User: This 94-residue minibinder is designed against UPF0235 protein A3H29_11520, from unclassified Acidobacteriota. How does it sit?

Target: MLADPAAEMIAPAPGGVLLAVRIVPRAGRSGVAGIRDGALLVRVNAPPVEGAANAELIEVLARLLDVPKRAVTIVAGERSRLKRVRVEGMTVEDVNAKCRMPNAQ

Starting design: SKEEEVKELVREVDKYWDRIYDLFQELAELQAAGSSGEIREEIERVRAEIRYALSRVEALIRRLSRLAPEDREEIELLKEEMEAYKEELRRRAQ

Backbone model:
């Protein structure tokens, strides 16, 4: 099931949260670009194809959220620009704080 | 209102972005599947759909630039995204 654009950006889930993400491929720099239409907008350098873009997205999110890469799993939208990502070991509040300050330490 | 019009235009661009991304997945799969005449014809149809969608996005970005020139950061992000997809389409010409 593909991610629903109307779903909340950050939702609680067993053991963590679900996060709605849209990627911007081939951006020349990686990182969070902001929040748009209920999704976290994430730049990746990778081309707009499943494997490379997904791998880099996991790396960017793990770095943003200060968690190991294995804690970050794409659970829906592997082939889609809009993705649902599970992040283990964090609360909605934890993730919300990190996402609202994309350039903070 | 102007703010509502901007949001609707950006939402429309995002719909094209979502479609273009799906089309690139299709293109990658076709290019990996081989080089039969049927596959080549499908590749050309998918590439044409990407070009059309990109031309629609370009027009929408121009409308945004006229409607809300003060939203420079958002407009530049959309332009960067458009140029990135154009570059990727060129790369996948073989």
């Amino acid at each position: 099931m593909l991610a629903d654009p109307a779903a909340e950006m950050i939702a609680p889930a067993p053991g963590g949260v679900l996060l709605a993400v849209r990627i911007v491929p081939r951006a020349g720099r990686s990182g969070v670009a902001g929040i748009r239409d209920g999704a976290l907008l994430v730049r990746v350098n990778a081309p707009p194809v499943e494997g490379a873009a997904n791998a880099e997205l996991i790396e960017v999110l793990a770095r943003l959220l200060d968690v190991p890469k294995r804690a970050v799993t794409i659970v829906a939208g592997e082939r889609s620009r809009l993705k649902r990502v599970r992040v283990e070991g964090m609360t909605v509040e934890d993730v919300n704080a990190k996402c609202r300050m994309p350039n903070a330490q | 209102s102007k703010e509502e019009e901007v949001k609707e235009l950006v939402r429309e661009v995002d719909k094209y972005w979502d479609r273009i991304y799906d089309l690139f997945q299709e293109l990658a799969e076709l290019q990996a599947a081989g080089s039969s005449g049927e596959i080549r014809e499908e590749i050309e149809r998918v590439r044409a759909e990407i070009r059309y969608a990109l031309s629609r996005v370009e027009a929408l970005i121009r409308r945004l630039s006229r409607l809300a020139p003060e939203d420079r950061e958002e407009i530049e992000l959309l332009k960067e995204e458009m140029e990135a997809y154009k570059e990727e389409l060129r790369r996948r010409a073989q």

Reply: Its first and third helices lie across arginine-rich strands and loops. Binder Tyr21 nestles among target Ile23, Pro25, Pro48, Arg79, Ser80 and Arg81, while nearby acidic side chains pair with target arginines. All structures and outcomes here are computed, with binding judged from predicted interfaces rather than measured.

User: The first round is Glu80Asn/Glu88Asp. Binder Glu80 has no steady partner, while Glu88 pairs with target Arg26 and rests against Pro48. What happens?

Reply: The modelled interface deteriorates, so the starting design stays. Asn80 finds no partner either. Asp88 keeps the salt bridge but loses target Pro48, possibly because it is shorter.

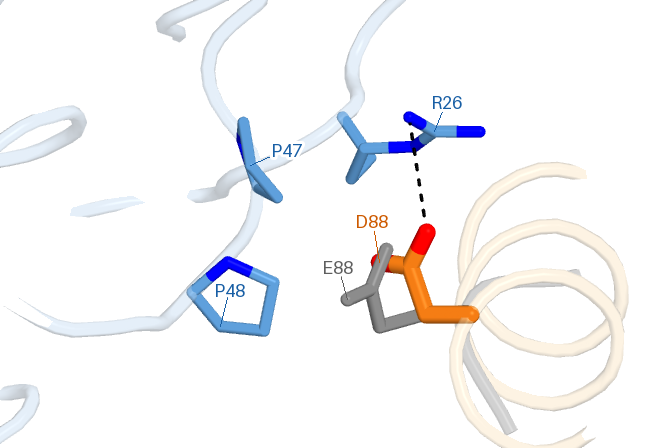
Glu88Asp near target Arg26 and Pro48, with the old side chain gray, the new one orange and target residues blue. Dashes in these pictures mark polar contacts in a single prediction; the text follows the consensus of the predictions, so the two can differ.

User: What about Arg11Asp/Tyr21Trp? Binder Arg11 pairs with target Asp37, and Tyr21 fills the site between target Pro25, Pro48 and Arg81.

Reply: It ranks worse. Trp21 occupies much the same site, but Asp11 faces target Asp37 with like charge, and binder Asp18 loses target Arg22. Repulsion or the larger ring could be responsible.

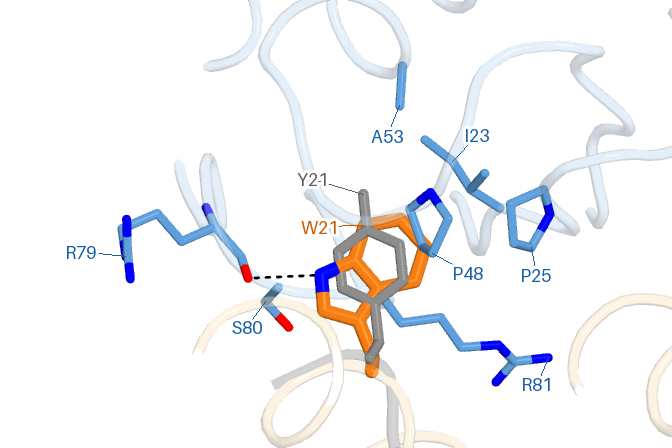
Tyr21Trp among target Ile23, Pro25, Pro48 and Arg81.

User: And Gln25Lys/Glu88Ile? Binder Gln25 hydrogen-bonds to the target backbone at Pro48 and Glu50, and Glu88 pairs with target Arg26.

Reply: This is expected to reduce affinity greatly, and no reliable pose emerges. Adding a positive charge near target Arg79 while removing an acid plausibly suits this basic surface poorly.

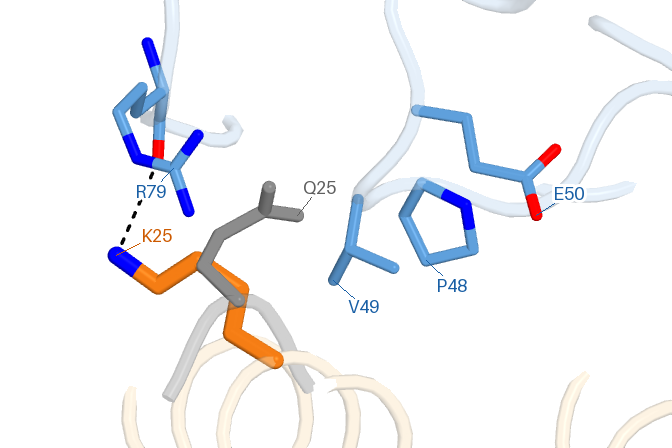
Gln25Lys beside target Pro48, Val49, Glu50 and Arg79.

User: Next is Tyr21Phe/Glu29Ser, changing the binder's central ring and the acid paired with target Arg79.

Reply: The design ranks worse. Phe21 keeps the tyrosine's neighbours, whereas Ser29 makes no lasting contact. The lost salt bridge is a likely cost, though the missing hydroxyl may also matter.

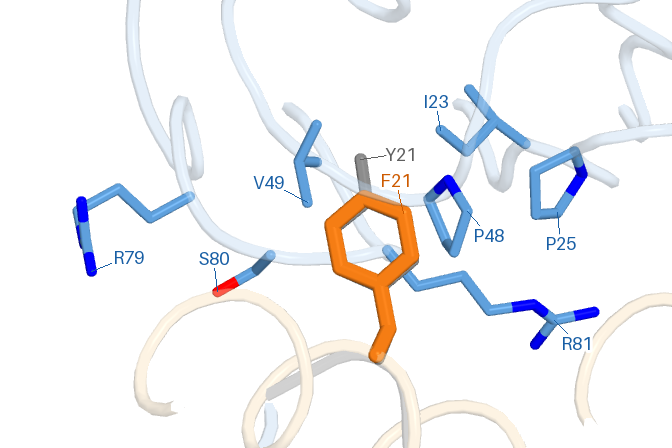
Tyr21Phe among target Pro25, Pro48, Arg79 and Arg81.

User: How does Asp18Thr/Glu26Lys fare? Binder Asp18 bridges target Arg22 and Arg81, and Glu26 grazes Arg79.

Reply: The modelled interface deteriorates sharply. Thr18 only brushes target Arg81, Lys26 has no steady partner, and binder Asp14 switches from target Arg36 to Arg22. Removing these acids probably leaves the arginines poorly compensated.

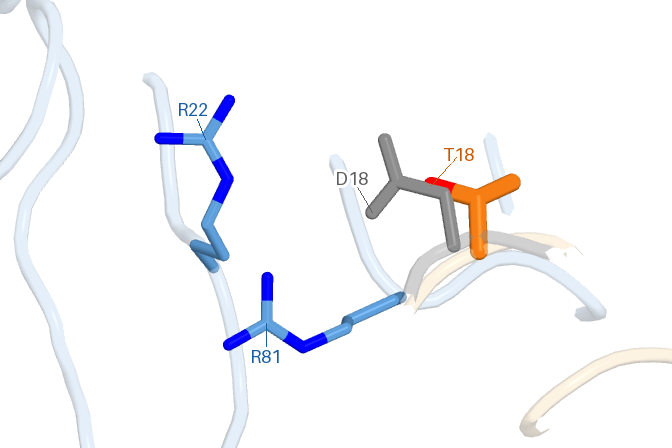
Asp18Thr beside target Arg22 and Arg81.

User: Consider Leu78Ile/Glu81Met. Binder Leu78 skims target Arg36, while Glu81 touches target Val24 and pairs with Arg81.

Reply: That is expected to reduce affinity. Ile78 loses the faint contact, and Met81 keeps target Val24 but cannot form the salt bridge. A purely hydrophobic side chain may be a poor substitute here.

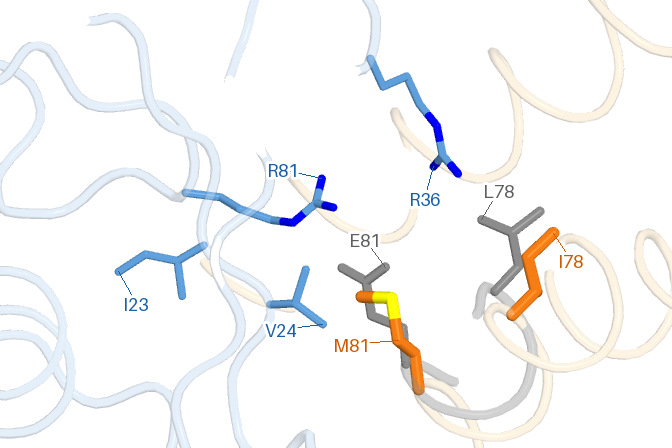
Glu81Met and Leu78Ile near target Val24, Arg36 and Arg81.

User: What of Gln25Asn/Arg91Glu? Binder Gln25 bonds to the backbone of the target's Pro48 loop, and Arg91 sits near the like-charged target Arg26.

Reply: The ranking is about unchanged, so neither mutation is kept. Asn25 bonds to the target backbone at Glu50 and Arg79, and Glu91 pairs with target Arg26. The contacts do not explain why replacing repulsion with attraction brings no net gain.

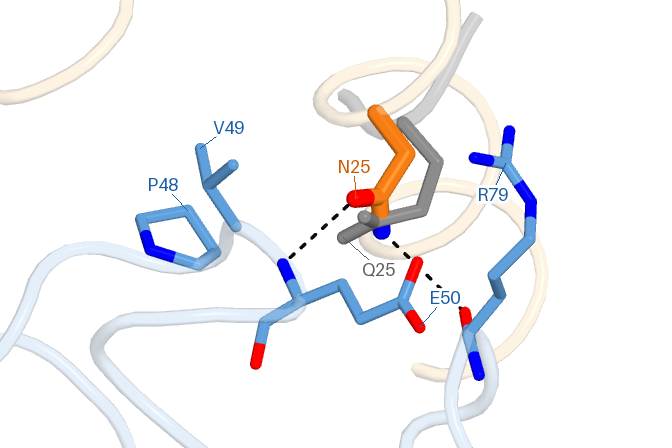
Gln25Asn beside target Pro48, Glu50 and Arg79.

User: Then comes Glu81Ser/Tyr85His. Binder Glu81 pairs with target Arg81, and Tyr85 lies against target Pro25 and Pro48.

Reply: The modelled interface holds level, and the starting design stays. Ser81 trades the salt bridge for a hydrogen bond to the backbone of target Pro25. His85 retains the prolines and adds target Arg26, so the new contacts may offset the loss.

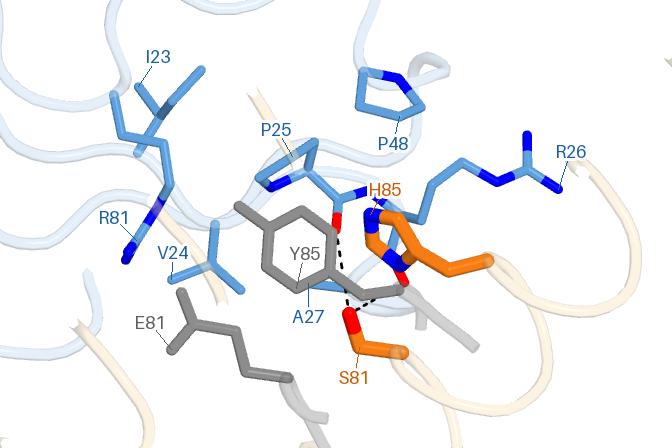
Tyr85His and Glu81Ser near target Pro25, Arg26, Pro48 and Arg81.

User: And Arg11Gln/Asp18Lys? Binder Arg11 pairs with target Asp37, and Asp18 with target Arg22 and Arg81.

Reply: It ranks far worse, with no dependable placement. Lysine would bring positive charge between the target arginines, probably compounding the removal of both residues' salt bridges.

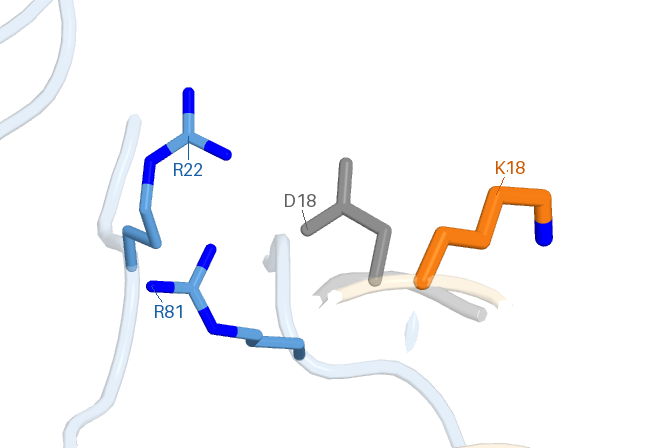
Asp18Lys near target Arg22 and Arg81.

User: What does Tyr21Asp/Asp22Ser do? Binder Tyr21 is enclosed by the target's loops, while Asp22 lightly touches target Arg79 and Ser80.

Reply: A large drop in affinity is predicted, and the pose is uncertain. Despite the nearby arginines, a small acid probably cannot replace a broad ring against target Ile23, Pro25 and Pro48.

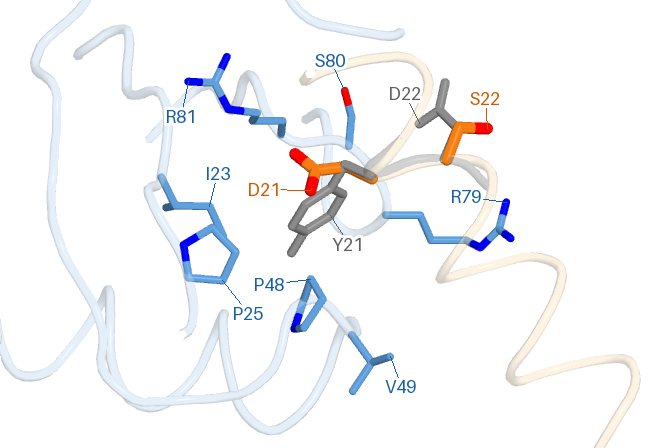
Tyr21Asp and Asp22Ser laid onto the earlier design's pose, near target Pro25, Pro48, Arg79 and Ser80.

User: Now Phe24His/Leu77Val. Binder Phe24 leans on target Pro48, and Leu77 grazes target Ala33, Arg36, Leu41 and Arg43.

Reply: The modelled interface deteriorates badly. Neither new residue holds a contact, binder Tyr85 leaves target Pro48, and Glu88 loses target Arg26. The more polar ring may unsettle the packing around that proline.

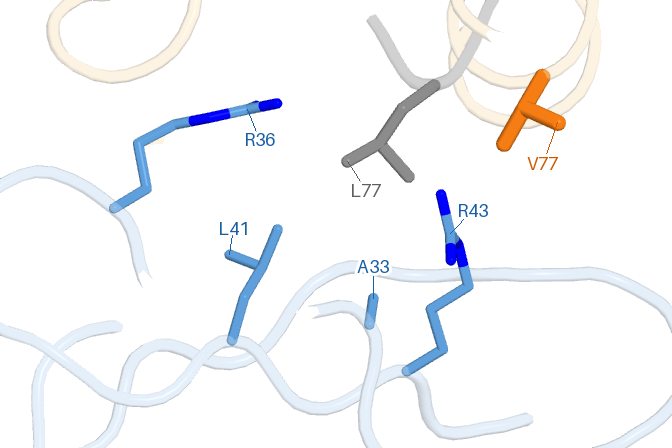
Leu77Val near target Ala33, Arg36, Leu41 and Arg43.

User: How about Val10Ile/Ala84Gly? Binder Val10 touches target Arg36, and Ala84 touches target Arg26.

Reply: The modelled interface improves, making this the best design so far. Ile10 keeps its partner, while Gly84 only skims target Pro25 and Arg26. Binder Leu77 now settles against target Ala33, and Glu80 pairs with target Arg43. Losing the methyl may let the third helix seat better, but neither mutation is tested alone.

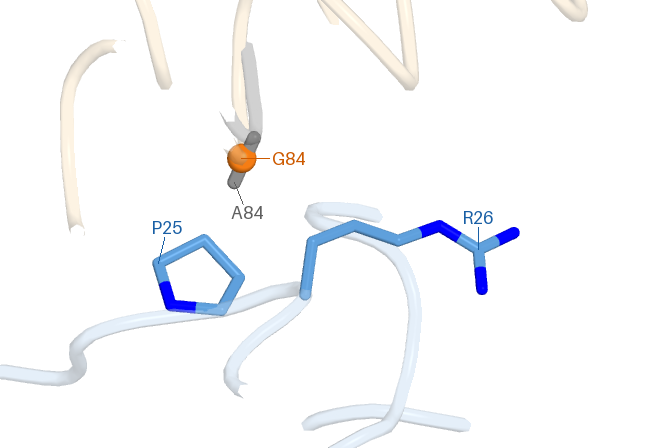
Ala84Gly beside target Pro25 and Arg26.

User: On that background comes Glu29Asp/Glu83Arg. Binder Glu29 pairs with target Arg79, and Glu83 has no steady target contact.

Reply: This is expected to enhance affinity, and both mutations join the best design so far. Asp29 keeps the salt bridge, Arg83 stays clear of the target, and binder Glu88 loses a contact with target Pro47. These contacts offer no clear explanation for the gain.

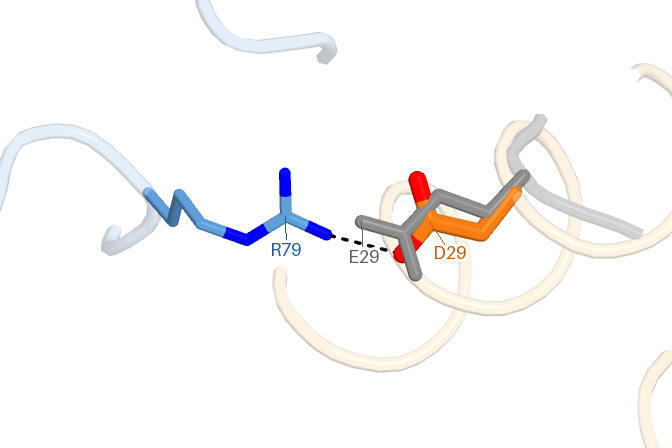
Glu29Asp beside target Arg79.

User: Next, Glu73Tyr/Leu77Val. Binder Glu73 has no regular partner, and Leu77 rests on target Ala33.

Reply: It ranks about the same and is not carried forward. Tyr73 hydrogen-bonds to target Arg43 and the Ala33 backbone, while Val77 makes only glancing contacts. The gain and loss may cancel.

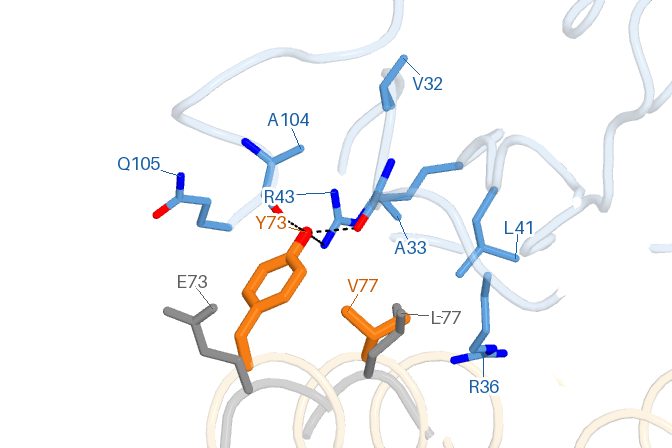
Leu77Val and Glu73Tyr near target Ala33, Arg36, Leu41 and Arg43.

User: And Glu88Asp/Arg92Leu? Binder Glu88 contacts target Arg26 and Pro48, and Arg92 brushes target Val49.

Reply: The design ranks much worse. Asp88 keeps both partners, Leu92 has none, and binder Glu80 no longer lies against target Arg43. Such modest changes do not account for so large a decline.

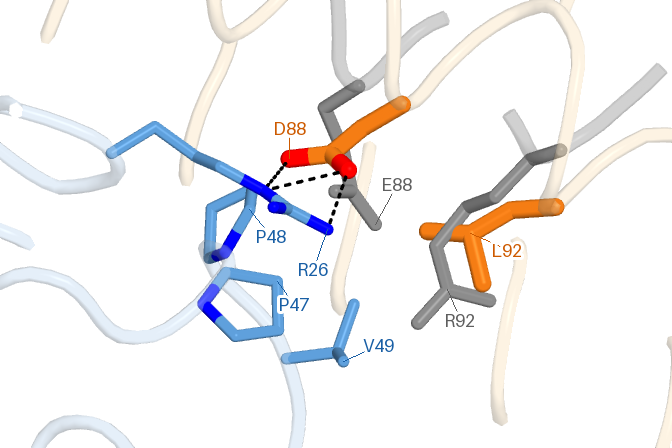
Glu88Asp and Arg92Leu near target Arg26, Pro48 and Val49.

User: What about Trp17Phe/Gln25Asn? Binder Trp17 lies against target Arg81, and Gln25 bonds to the target backbone at Pro48 and Glu50.

Reply: The modelled interface improves, giving a new best design so far. Phe17 still covers target Arg81. Asn25 touches target Val49 and bonds to the Arg79 backbone instead. Smaller side chains may fit more snugly, although Gln25Asn gave no net gain alongside Arg91Glu, so the credit is uncertain.

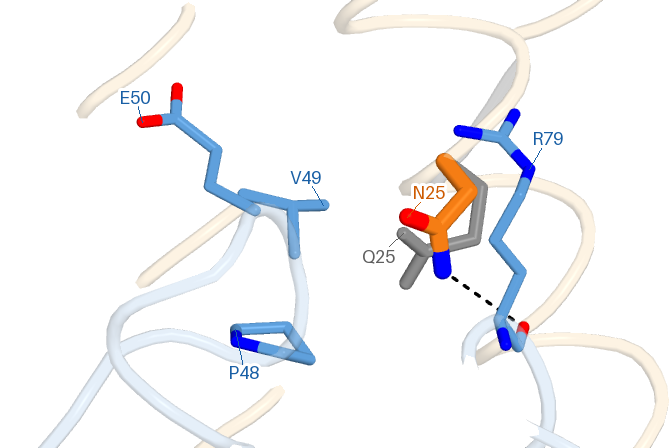
Gln25Asn among target Pro48, Val49, Glu50 and Arg79.

User: Consider Leu77Val/Tyr85Arg. Binder Leu77 touches target Ala33, and Tyr85 spans target Pro25 and Pro48.

Reply: It is expected to reduce affinity substantially. Val77 keeps target Ala33, but both Arg85 and binder Phe24 lose target Pro48. Since histidine was tolerated at 85 in another pair, a ring probably suits these prolines better than a flexible cation.

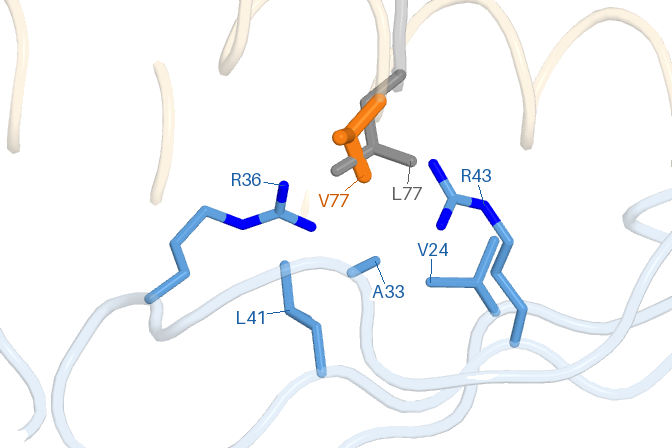
Leu77Val near target Ala33, Leu41 and Arg43.

User: And Phe17Tyr/Glu88Asp? Binder Phe17 covers target Arg81, while Glu88 contacts target Arg26 and Pro48.

Reply: This ranks worse and is dropped. Both positions keep their partners, though binder Arg91 stops resting against target Arg26. Every pair containing Glu88Asp fares worse, suggesting that glutamate's reach matters, but the added hydroxyl could contribute.

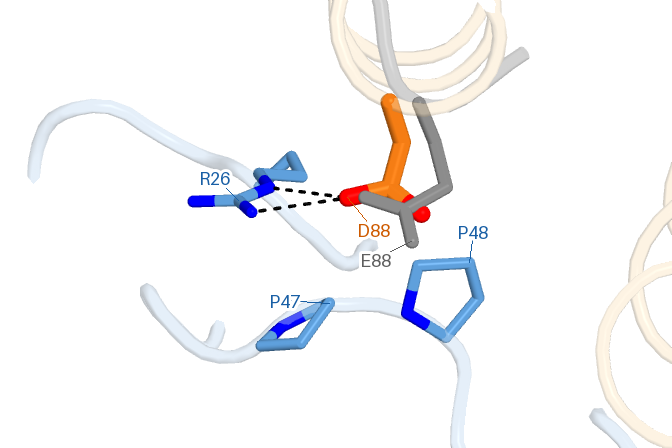
Glu88Asp near target Arg26, Pro47 and Pro48.

User: Which design is best overall?

Reply: The one carrying Val10Ile/Trp17Phe/Gln25Asn/Glu29Asp/Glu83Arg/Ala84Gly. It ranks far better than the start, with a confidently predicted interface.

Final design: SKEEEVKELIREVDKYFDRIYDLFNELADLQAAGSSGEIREEIERVRAEIRYALSRVEALIRRLSRLAPEDREEIELLKEEMRGYKEELRRRAQ

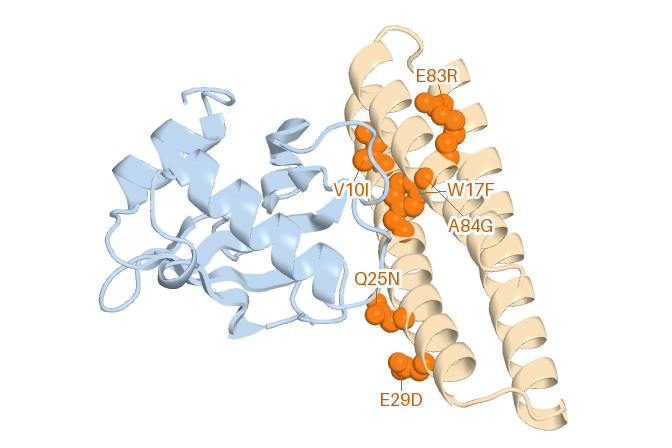
The final complex, with the target pale blue, the binder pale orange and side chains that differ from the start as orange spheres.

User: What does this target want from a binder?

Reply: The predictions favor an aromatic core surrounded by acids, though paired mutations leave individual contributions uncertain. On the binder, Tyr21 fills the central site, Phe24 and a ring at 85 cover target Pro48, and Phe17 lies against target Arg81. A neutral amide at 25 reaches the target's loop backbone.

Around that core, binder Asp14 pairs with target Arg36 and Arg81, Asp18 with Arg22 and Arg81, Asp29 with Arg79, Glu80 with Arg43, and Glu88 with Arg26. Binder Arg11 supplies the opposite charge for target Asp37. Isoleucine at binder position 10 and glycine at 84 are favored as a pair.

The predictions argue against positive charge at binder positions 18, 25 and 85, replacing Tyr21 or Phe24, and shortening Glu88. They also show that an extra salt bridge or hydrogen bond need not improve the ranking.